Side-chain substitutions in a minibinder against an XdhC family protein

A phenylalanine, flanked along its β-strand by two glutamates, offers an aromatic surface between negative charges. It belongs to the target, an XdhC family protein from a Chloroflexota bacterium, shown here as a sequence that may be just one domain.

Target: MNATSIYNEIQSSLKKGERIAIATVVKTVGAAPCGVGTKMVVRADGTTYGSFSGPNIDGRVAHEALQAIQEGRTYVTHFHMDADQGEAVGSCGATLEVFIEILRPEPRLILARPPPG

Starting binder, 70 residues: GVKDMEVNLYELPSEEKGKIRLIFSITFEDEKTGKPYFVTKLLEIDEKIKLSEKEYYDIAKEIAEEFLSQ

Predicted complex (target, then binder):
């Protein structure tokens, strides 16, 4: 998944006035099925764009992101990969640290926009 | 080069004592191609380090430029 495709999907949703969640892998422990920087877009209707390369992990991320959309909360969480949950072979025991970021038409920032030069 | 960069910076607690987590959520355009990008990077720094807005912006610019150089 390239960064331009994610950008375009985000902009499309924001132009419609939708609140969306962006899930980004920011750290991995063990043999994860995807790398740091991998993103999923999760919309309020439960549809997604992008994948963490596992049908079970994708669903778990989407479910948590939907709750985050409803609460308007941005945070980091963990997902443990388990073969019993349909994860790909070789991913068992891995942990993904995922940043779930809520975006809306006007950014919600802790810090101000970049200063003028 | 990088143009039209916007940065959302999040400060989060770290599990490592004495550290904080910075998450840079960056949108920008590649000046040469006009292609837009959305990049996210986590850094852990000493909690005692205090950076100005300019210093945060400069770090974000380095992150975006490194992404384009890959």
């Amino acid at each position: 998944m390239n960064a331009t495709s994610i950008y375009n999907e985000i902009q499309s949703s924001l132009k419609k006035g939708e609140r969306i969640a962006i899930a980004t892998v920011v750290k991995t422990v063990g043999a994860a099925p995807c790398g740091v920087g991998t993103k999923m877009v999760v919309r309020a209707d439960g549809t997604t764009y992008g994948s963490f390369s596992g049908p079970n992990i994708d669903g778990r991320v989407a479910h948590e992101a939907l709750q985050a959309i409803q609460e308007g909360r941005t945070y980091v969480t963990h997902f443990h990969m388990d073969a019993d949950q349909g994860e790909a072979v070789g991913s068992c025991g891995a942990t993904l640290e995922v940043f779930i970021e809520i975006l809306r038409p006007e950014p919600r920032l802790i810090l101000a926009r970049p200063p003028p030069g | 080069g990088v143009k039209d960069m916007e940065v959302n910076l999040y400060e989060l607690p770290s599990e490592e004592k004495g550290k904080i987590r910075l998450i840079f959520s960056i949108t920008f355009e590649d000046e040469k191609t006009g292609k837009p990008y959305f990049v996210t990077k986590l850094l852990e720094i000493d909690e005692k380090i205090k950076l100005s807005e300019k210093e945060y912006y400069d770090i974000a610019k380095e992150i975006a430029e490194e992404f384009l150089s890959q």

All structures and outcomes described here are computed predictions, with no experimental measurement behind them.

The binder initially meets the target mainly through three strands. Its Tyr10, Leu12 and Ile23 gather on that phenylalanine, target Phe99, while its Phe38 lies against target Ile10, Ile22 and Lys39. Each variant is built from, and compared with, the best design so far, called the parent.

1. Changing Thr27 to Pro, Leu42 to Ile and Phe67 to His probably makes a far worse binder. In the parent, Thr27 rests on target Tyr7, Leu42 on target Val26, and Phe67 grazes target Ala3. The variant cannot be placed reliably on the target. Proline lacks a backbone NH and may disrupt the second strand, but any of the three could be responsible. The parent is kept.

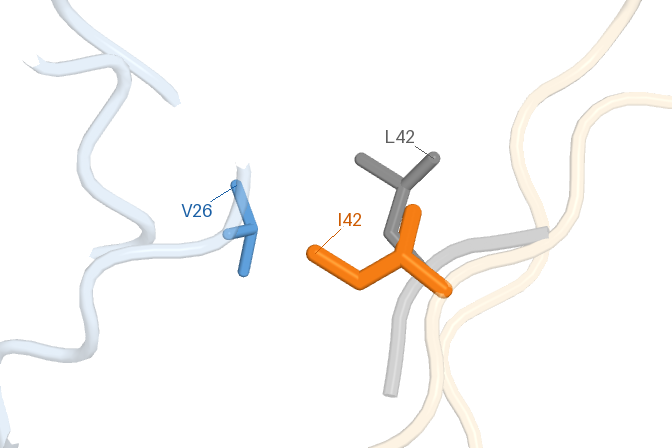
Leu42 to Ile beside target Val26, overlaid on the parent's pose, with the old side chain gray, the new one orange and target residues blue. Throughout, dashed lines are the polar contacts of just the one model drawn; some don't hold up in repeat predictions, and the text doesn't count them.

2. For Arg21 to Lys with Phe38 to Tyr, predicted binding is steady. On the second strand, Lys21 preserves the salt bridge to target Glu97 and no longer crowds the like-charged target Lys27. On the third, Tyr38 keeps the phenylalanine's packing and adds a hydrogen bond to target Glu101. These apparent gains bring no net advantage, and neither substitution is adopted.

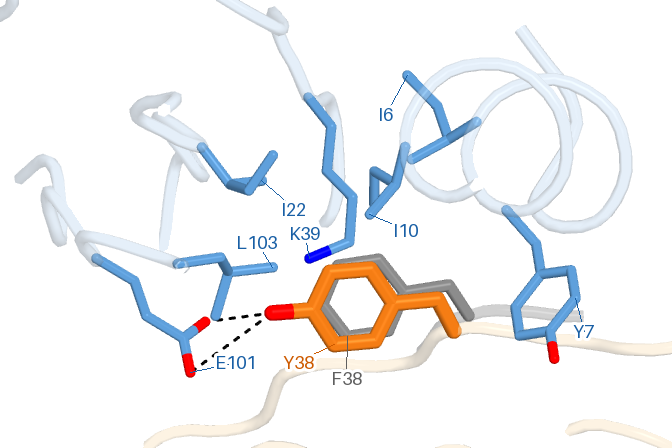
Phe38 to Tyr among target Ile10, Ile22, Lys39 and Glu101.

3. Thr27 to Met, made alone, is a predicted improvement. Both side chains reach from the second strand to Tyr7 on a target helix, so the contact partner does not explain the gain. Methionine's flexible, nonpolar chain may fit the aromatic ring better than the short, polar threonine. This variant becomes the parent.

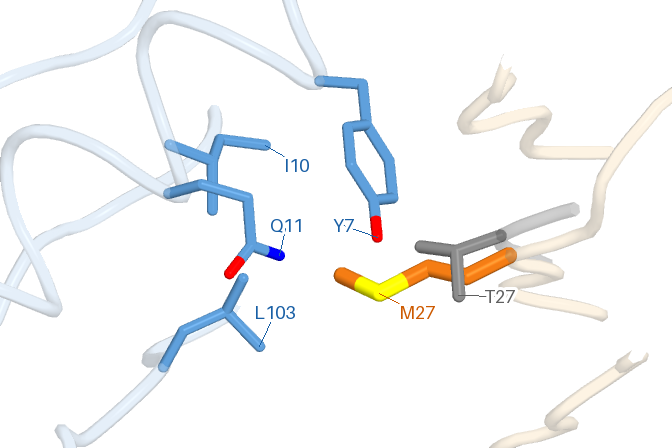
Thr27 to Met with target Tyr7, Ile10, Gln11 and Leu103.

4. Together, Tyr10 to Trp, Glu15 to Phe and Phe67 to Trp are computed to be strongly unfavorable. The parent's Tyr10, on the first strand, packs against target Thr74, Phe99 and Glu101 and hydrogen-bonds to that glutamate. Its Glu15 hydrogen-bonds to target His78, and its Phe67 rests on target Ala3. No dependable complex emerges for the variant, which is dropped. Tryptophan is bulkier than tyrosine and lacks its hydroxyl, a plausible but unisolated cause.

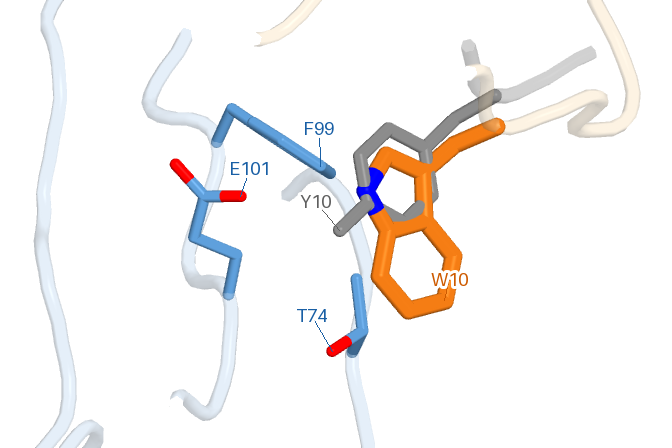
Tyr10 to Trp beside target Thr74, Phe99 and Glu101.

5. Swapping Leu12 to Ala and Thr40 to Ser is expected to leave a much weaker binder. On the first strand, Leu12 covers target Val76; on the third, Thr40 packs against target Thr24 and hydrogen-bonds to target Lys39. With both shortened, the binding position becomes uncertain. Serine retains a hydroxyl, so lost nonpolar packing at one or both sites is a reasonable inference. The parent stands.

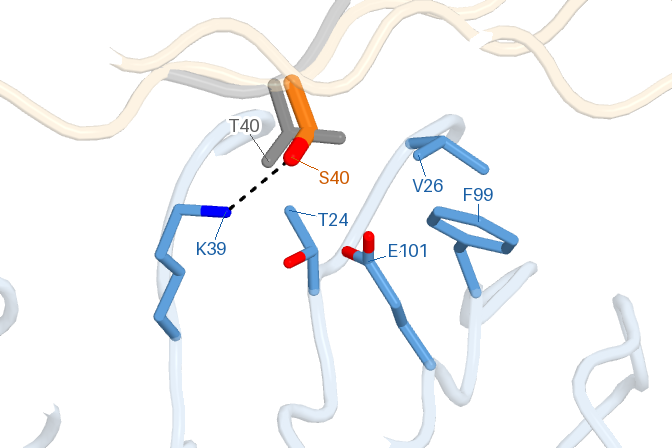
Thr40 to Ser with target Thr24, Val26, Lys39, Phe99 and Glu101.

6. In silico, affinity declines sharply with Arg21 to His, Ile23 to Arg and Glu44 to Phe. In the parent, Arg21 pairs with target Glu97, Ile23 lies on target Phe99, and Glu44 only brushes target Lys27. The variant finds no convincing pose and is discarded. Burying a charge at position 23 could be costly, although losing the ion pair at position 21 may also matter.

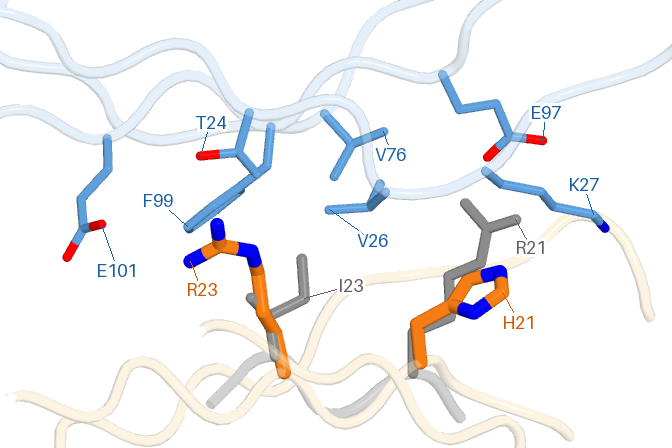
Ile23 to Arg and Arg21 to His, overlaid on the parent's pose, near target Lys27, Val76, Glu97 and Phe99.

7. The combination of Glu15 to Arg, Pro36 to His and Tyr56 to Lys probably gives a far better binder. The loop residue Glu15 hydrogen-bonds to target His78 but sits near the like-charged target Glu97; Arg15 only skims His78 and removes that repulsion. His36, on the third strand, keeps proline's backbone hydrogen bond to target Thr4 and its packing on target Tyr7, while losing the packing on Thr4. Helical position 56 makes no lasting target contact either way. Charge relief may contribute, but the credit cannot be divided. All three pass into the new parent.

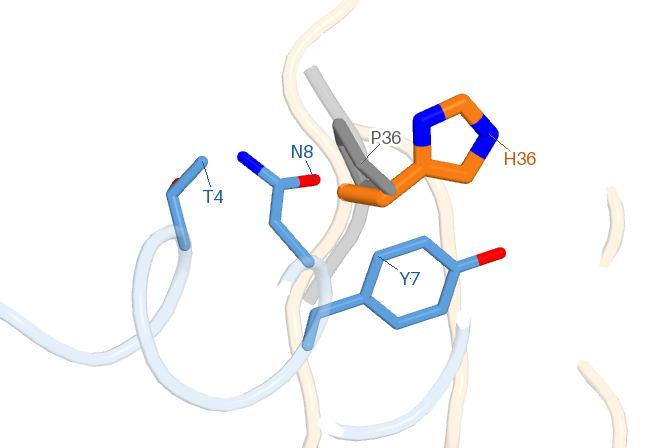
Pro36 to His beside target Thr4, Tyr7 and Asn8.

8. For Glu6 to Lys, modelled binding is essentially unchanged. Neither side chain holds a contact with the target from this first-strand position, which presumably explains why reversing the charge matters so little. Elsewhere, binder Tyr57 picks up packing on target Pro115 without evident benefit. Glu6 stays.

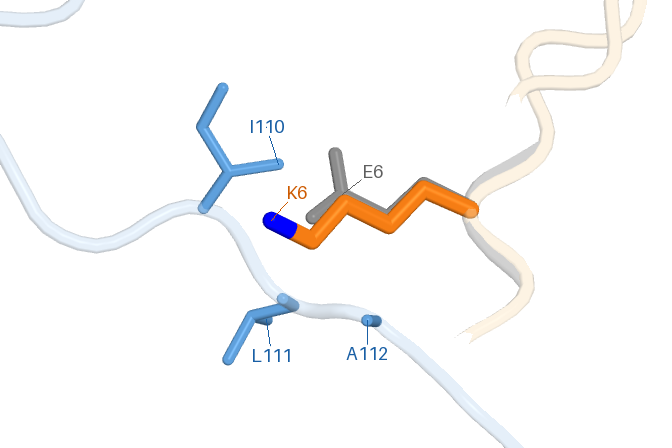
Glu6 to Lys with target Ile110, Leu111 and Ala112.

9. Asn8 to Tyr, Arg21 to Asn and Lys35 to Asn amount to a predicted setback. On the first strand, Tyr8 packs on target Arg108, which asparagine merely grazes, and position 35 stays in slight contact with target Thr4. The short, neutral Asn21 gives up the salt bridge to target Glu97 and makes nothing in its place. Although binder Leu12 gains target Tyr75, binder Tyr37 and Phe38 lose packing on target Thr4 and Tyr7, respectively. These losses may outweigh the gains, and the parent is retained.

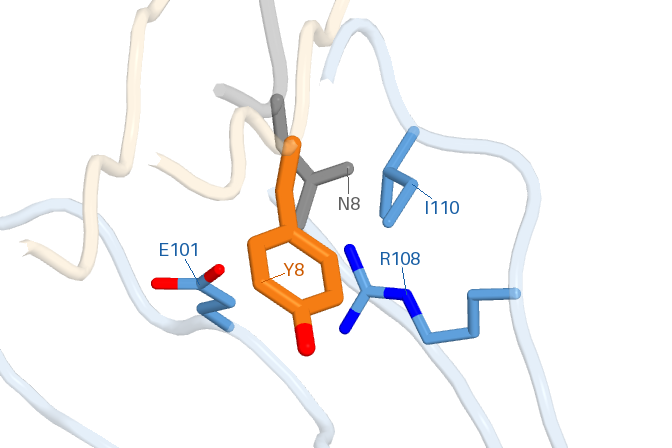
Asn8 to Tyr near target Glu101, Arg108 and Ile110.

10. Tyr57 to Gln has no appreciable predicted effect. This helix residue touches target Pro114 in the starting design, but neither the current parent's tyrosine nor the glutamine maintains a target contact. The ring therefore seems to contribute little to the interface. The substitution is not carried forward.

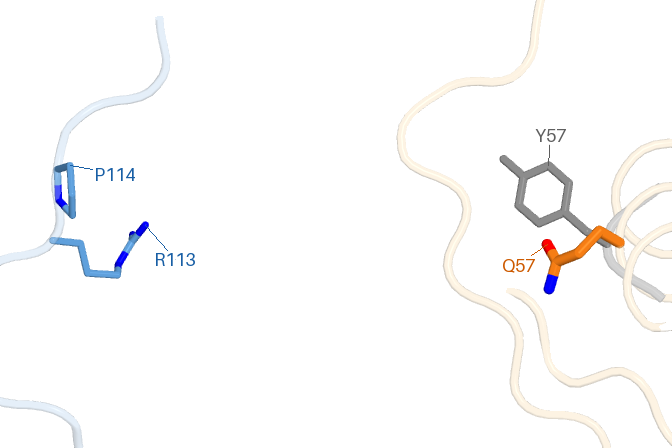
Tyr57 to Gln with target Arg113 and Pro114.

11. Introducing Tyr10 to Trp, Ser25 to His and Phe67 to Ile should, by prediction, weaken binding greatly. The parent's Tyr10 and Ser25 both hydrogen-bond to target Glu101 from neighboring strands, and its Phe67 contacts target Ala3. The variant has no well-defined pose and is set aside. Replacing both hydroxyl-bearing residues with larger ones may spoil the fit around the glutamate. As in variant 4, however, Trp10 arrives with a change at position 67, so its own effect is unresolved.

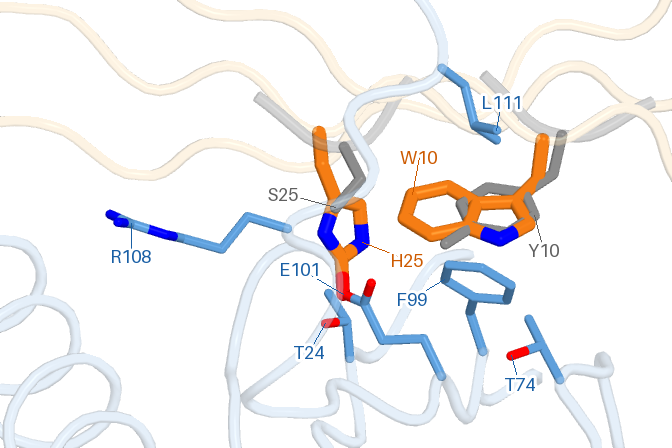
Tyr10 to Trp and Ser25 to His around target Thr74, Phe99 and Glu101.

12. With Glu6 to Asp, Met27 to Ala and Glu53 to Arg, computed affinity is on par with the parent's. Ala27 still touches target Tyr7 but loses the reach to target Ile10 that methionine has in this parent. Asp6 grazes target Leu111. From the helix, Arg53 exchanges a glancing contact with that leucine for packing on target Ala112 and Arg113, at the price of adjacent positive charges. Gains and losses may cancel, but methionine is evidently not indispensable. The parent is unchanged.

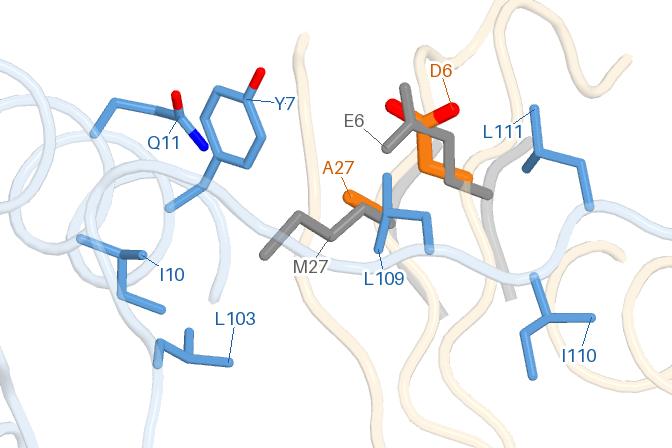
Met27 to Ala and Glu6 to Asp with target Tyr7, Ile10, Ile110 and Leu111.

13. Arg21 to Tyr with Leu42 to Ala probably yields a better binder. Tyr21 replaces the salt bridge to target Glu97 with a hydrogen bond, avoids the repulsion from target Lys27, and packs on target Val26 and Val76. The smaller Ala42 still touches Val26. In addition, binder Glu16 forms a salt bridge with target Lys27, binder Arg15 packs on target Glu97, and binder Leu12 reaches target Tyr75. Since Lys21 also relieves the repulsion without a gain, the added packing is the likelier explanation, perhaps helped by room made at position 42. Both substitutions enter the parent.

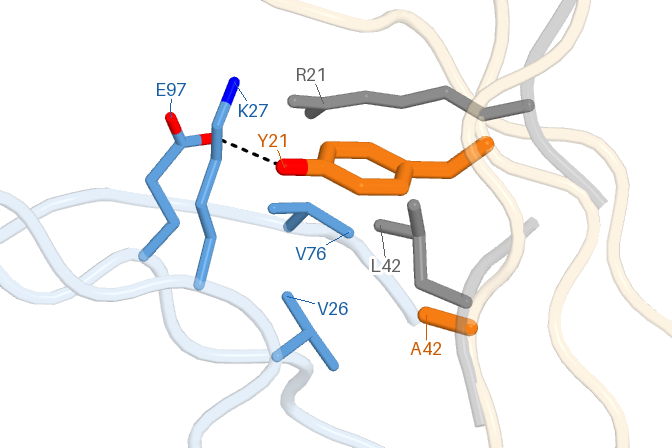
Arg21 to Tyr and Leu42 to Ala among target Val26, Lys27, Val76 and Glu97.

14. For Glu11 to Val with His36 to Ala, expected binding holds level. Position 11, on the first strand, has no persistent target contact in either form. Ala36 keeps the packing on target Tyr7 but lacks the backbone hydrogen bond to target Thr4, suggesting that neither this bond nor the histidine ring is essential. The parent is kept.

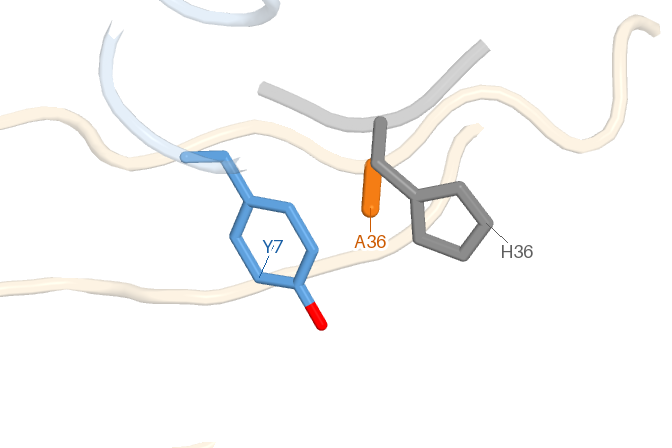
His36 to Ala beside target Tyr7.

15. Ile23 to Glu with Met27 to Leu is a large predicted setback. In the parent, these second-strand residues pack on target Phe99 and Tyr7, respectively; the variant has no trustworthy bound arrangement. Leucine is a conservative replacement, whereas glutamate puts a negative charge against an aromatic ring and near target glutamates. Taken with variant 6, this suggests that position 23 tolerates neither charge, though neither is tested alone. Both substitutions are dropped.

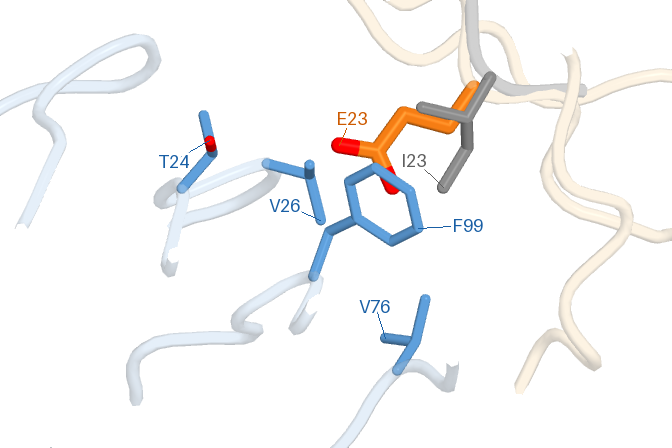
Ile23 to Glu, overlaid on the parent's pose, with target Thr24, Val26, Val76 and Phe99.

16. Arg15 to Leu with His36 to Ile is modelled as strongly unfavorable. Leu15 retains packing on target His78 and Glu97 but offers the glutamate no opposite charge. Ile36 stays on target Tyr7 and loses the backbone bond to target Thr4, as Ala36 does without penalty. Elsewhere, binder Glu16 loses its salt bridge to target Lys27, and binder Tyr37 and Phe38 lose packing on target Thr4 and Tyr7. The interface appears to loosen near both substitutions, so neither can be singled out. The parent stands.

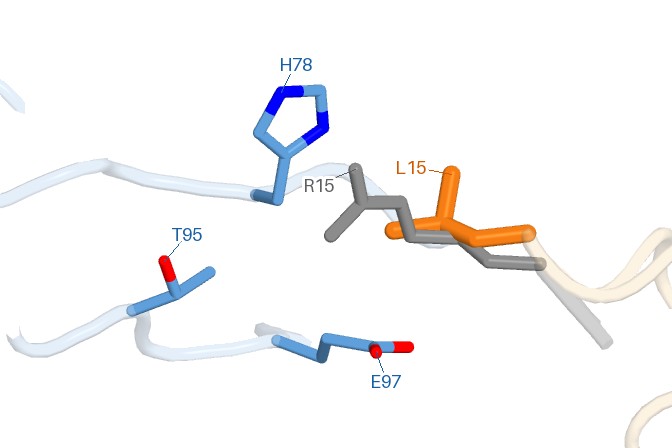
Arg15 to Leu near target His78, Thr95 and Glu97.

The best design is variant 13, which carries Glu15 to Arg, Arg21 to Tyr, Thr27 to Met, Pro36 to His, Leu42 to Ala and Tyr56 to Lys. It is predicted to bind far better than the starting design, with a confidently modelled interface.

Final binder: GVKDMEVNLYELPSREKGKIYLIFSIMFEDEKTGKHYFVTKALEIDEKIKLSEKEKYDIAKEIAEEFLSQ

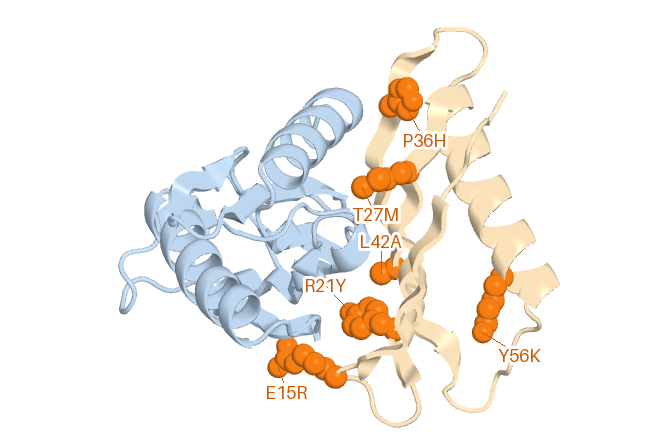
The final complex, with the target pale blue, the binder pale orange and side chains that differ from the start as orange spheres.

Against this target, the predictions favor nonpolar packing on its strands, bordered by matched polar groups. Binder Tyr10, Leu12, Ile23 and Thr40 surround target Phe99, and the hydroxyls of binder Tyr10 and Ser25 suit target Glu101. Tyrosine at binder position 21, alongside alanine at 42, covers target Val26 and Val76 while bonding to target Glu97. At the rim, the favored design sets Arg15 by target Glu97, and Glu16 and Glu44 by target Lys27. Against the target's helix, it uses an aromatic ring at position 38 and methionine, in preference to threonine, at 27. Binder positions 6, 11 and 57 appear permissive.

The predictions argue against charge at binder position 23, proline at 27, larger residues at 10 and 25, shortening 12 and 40 together, and pairing Leu15 with Ile36. Each of these cautions comes from variants with several substitutions, so the individual causes remain inferences.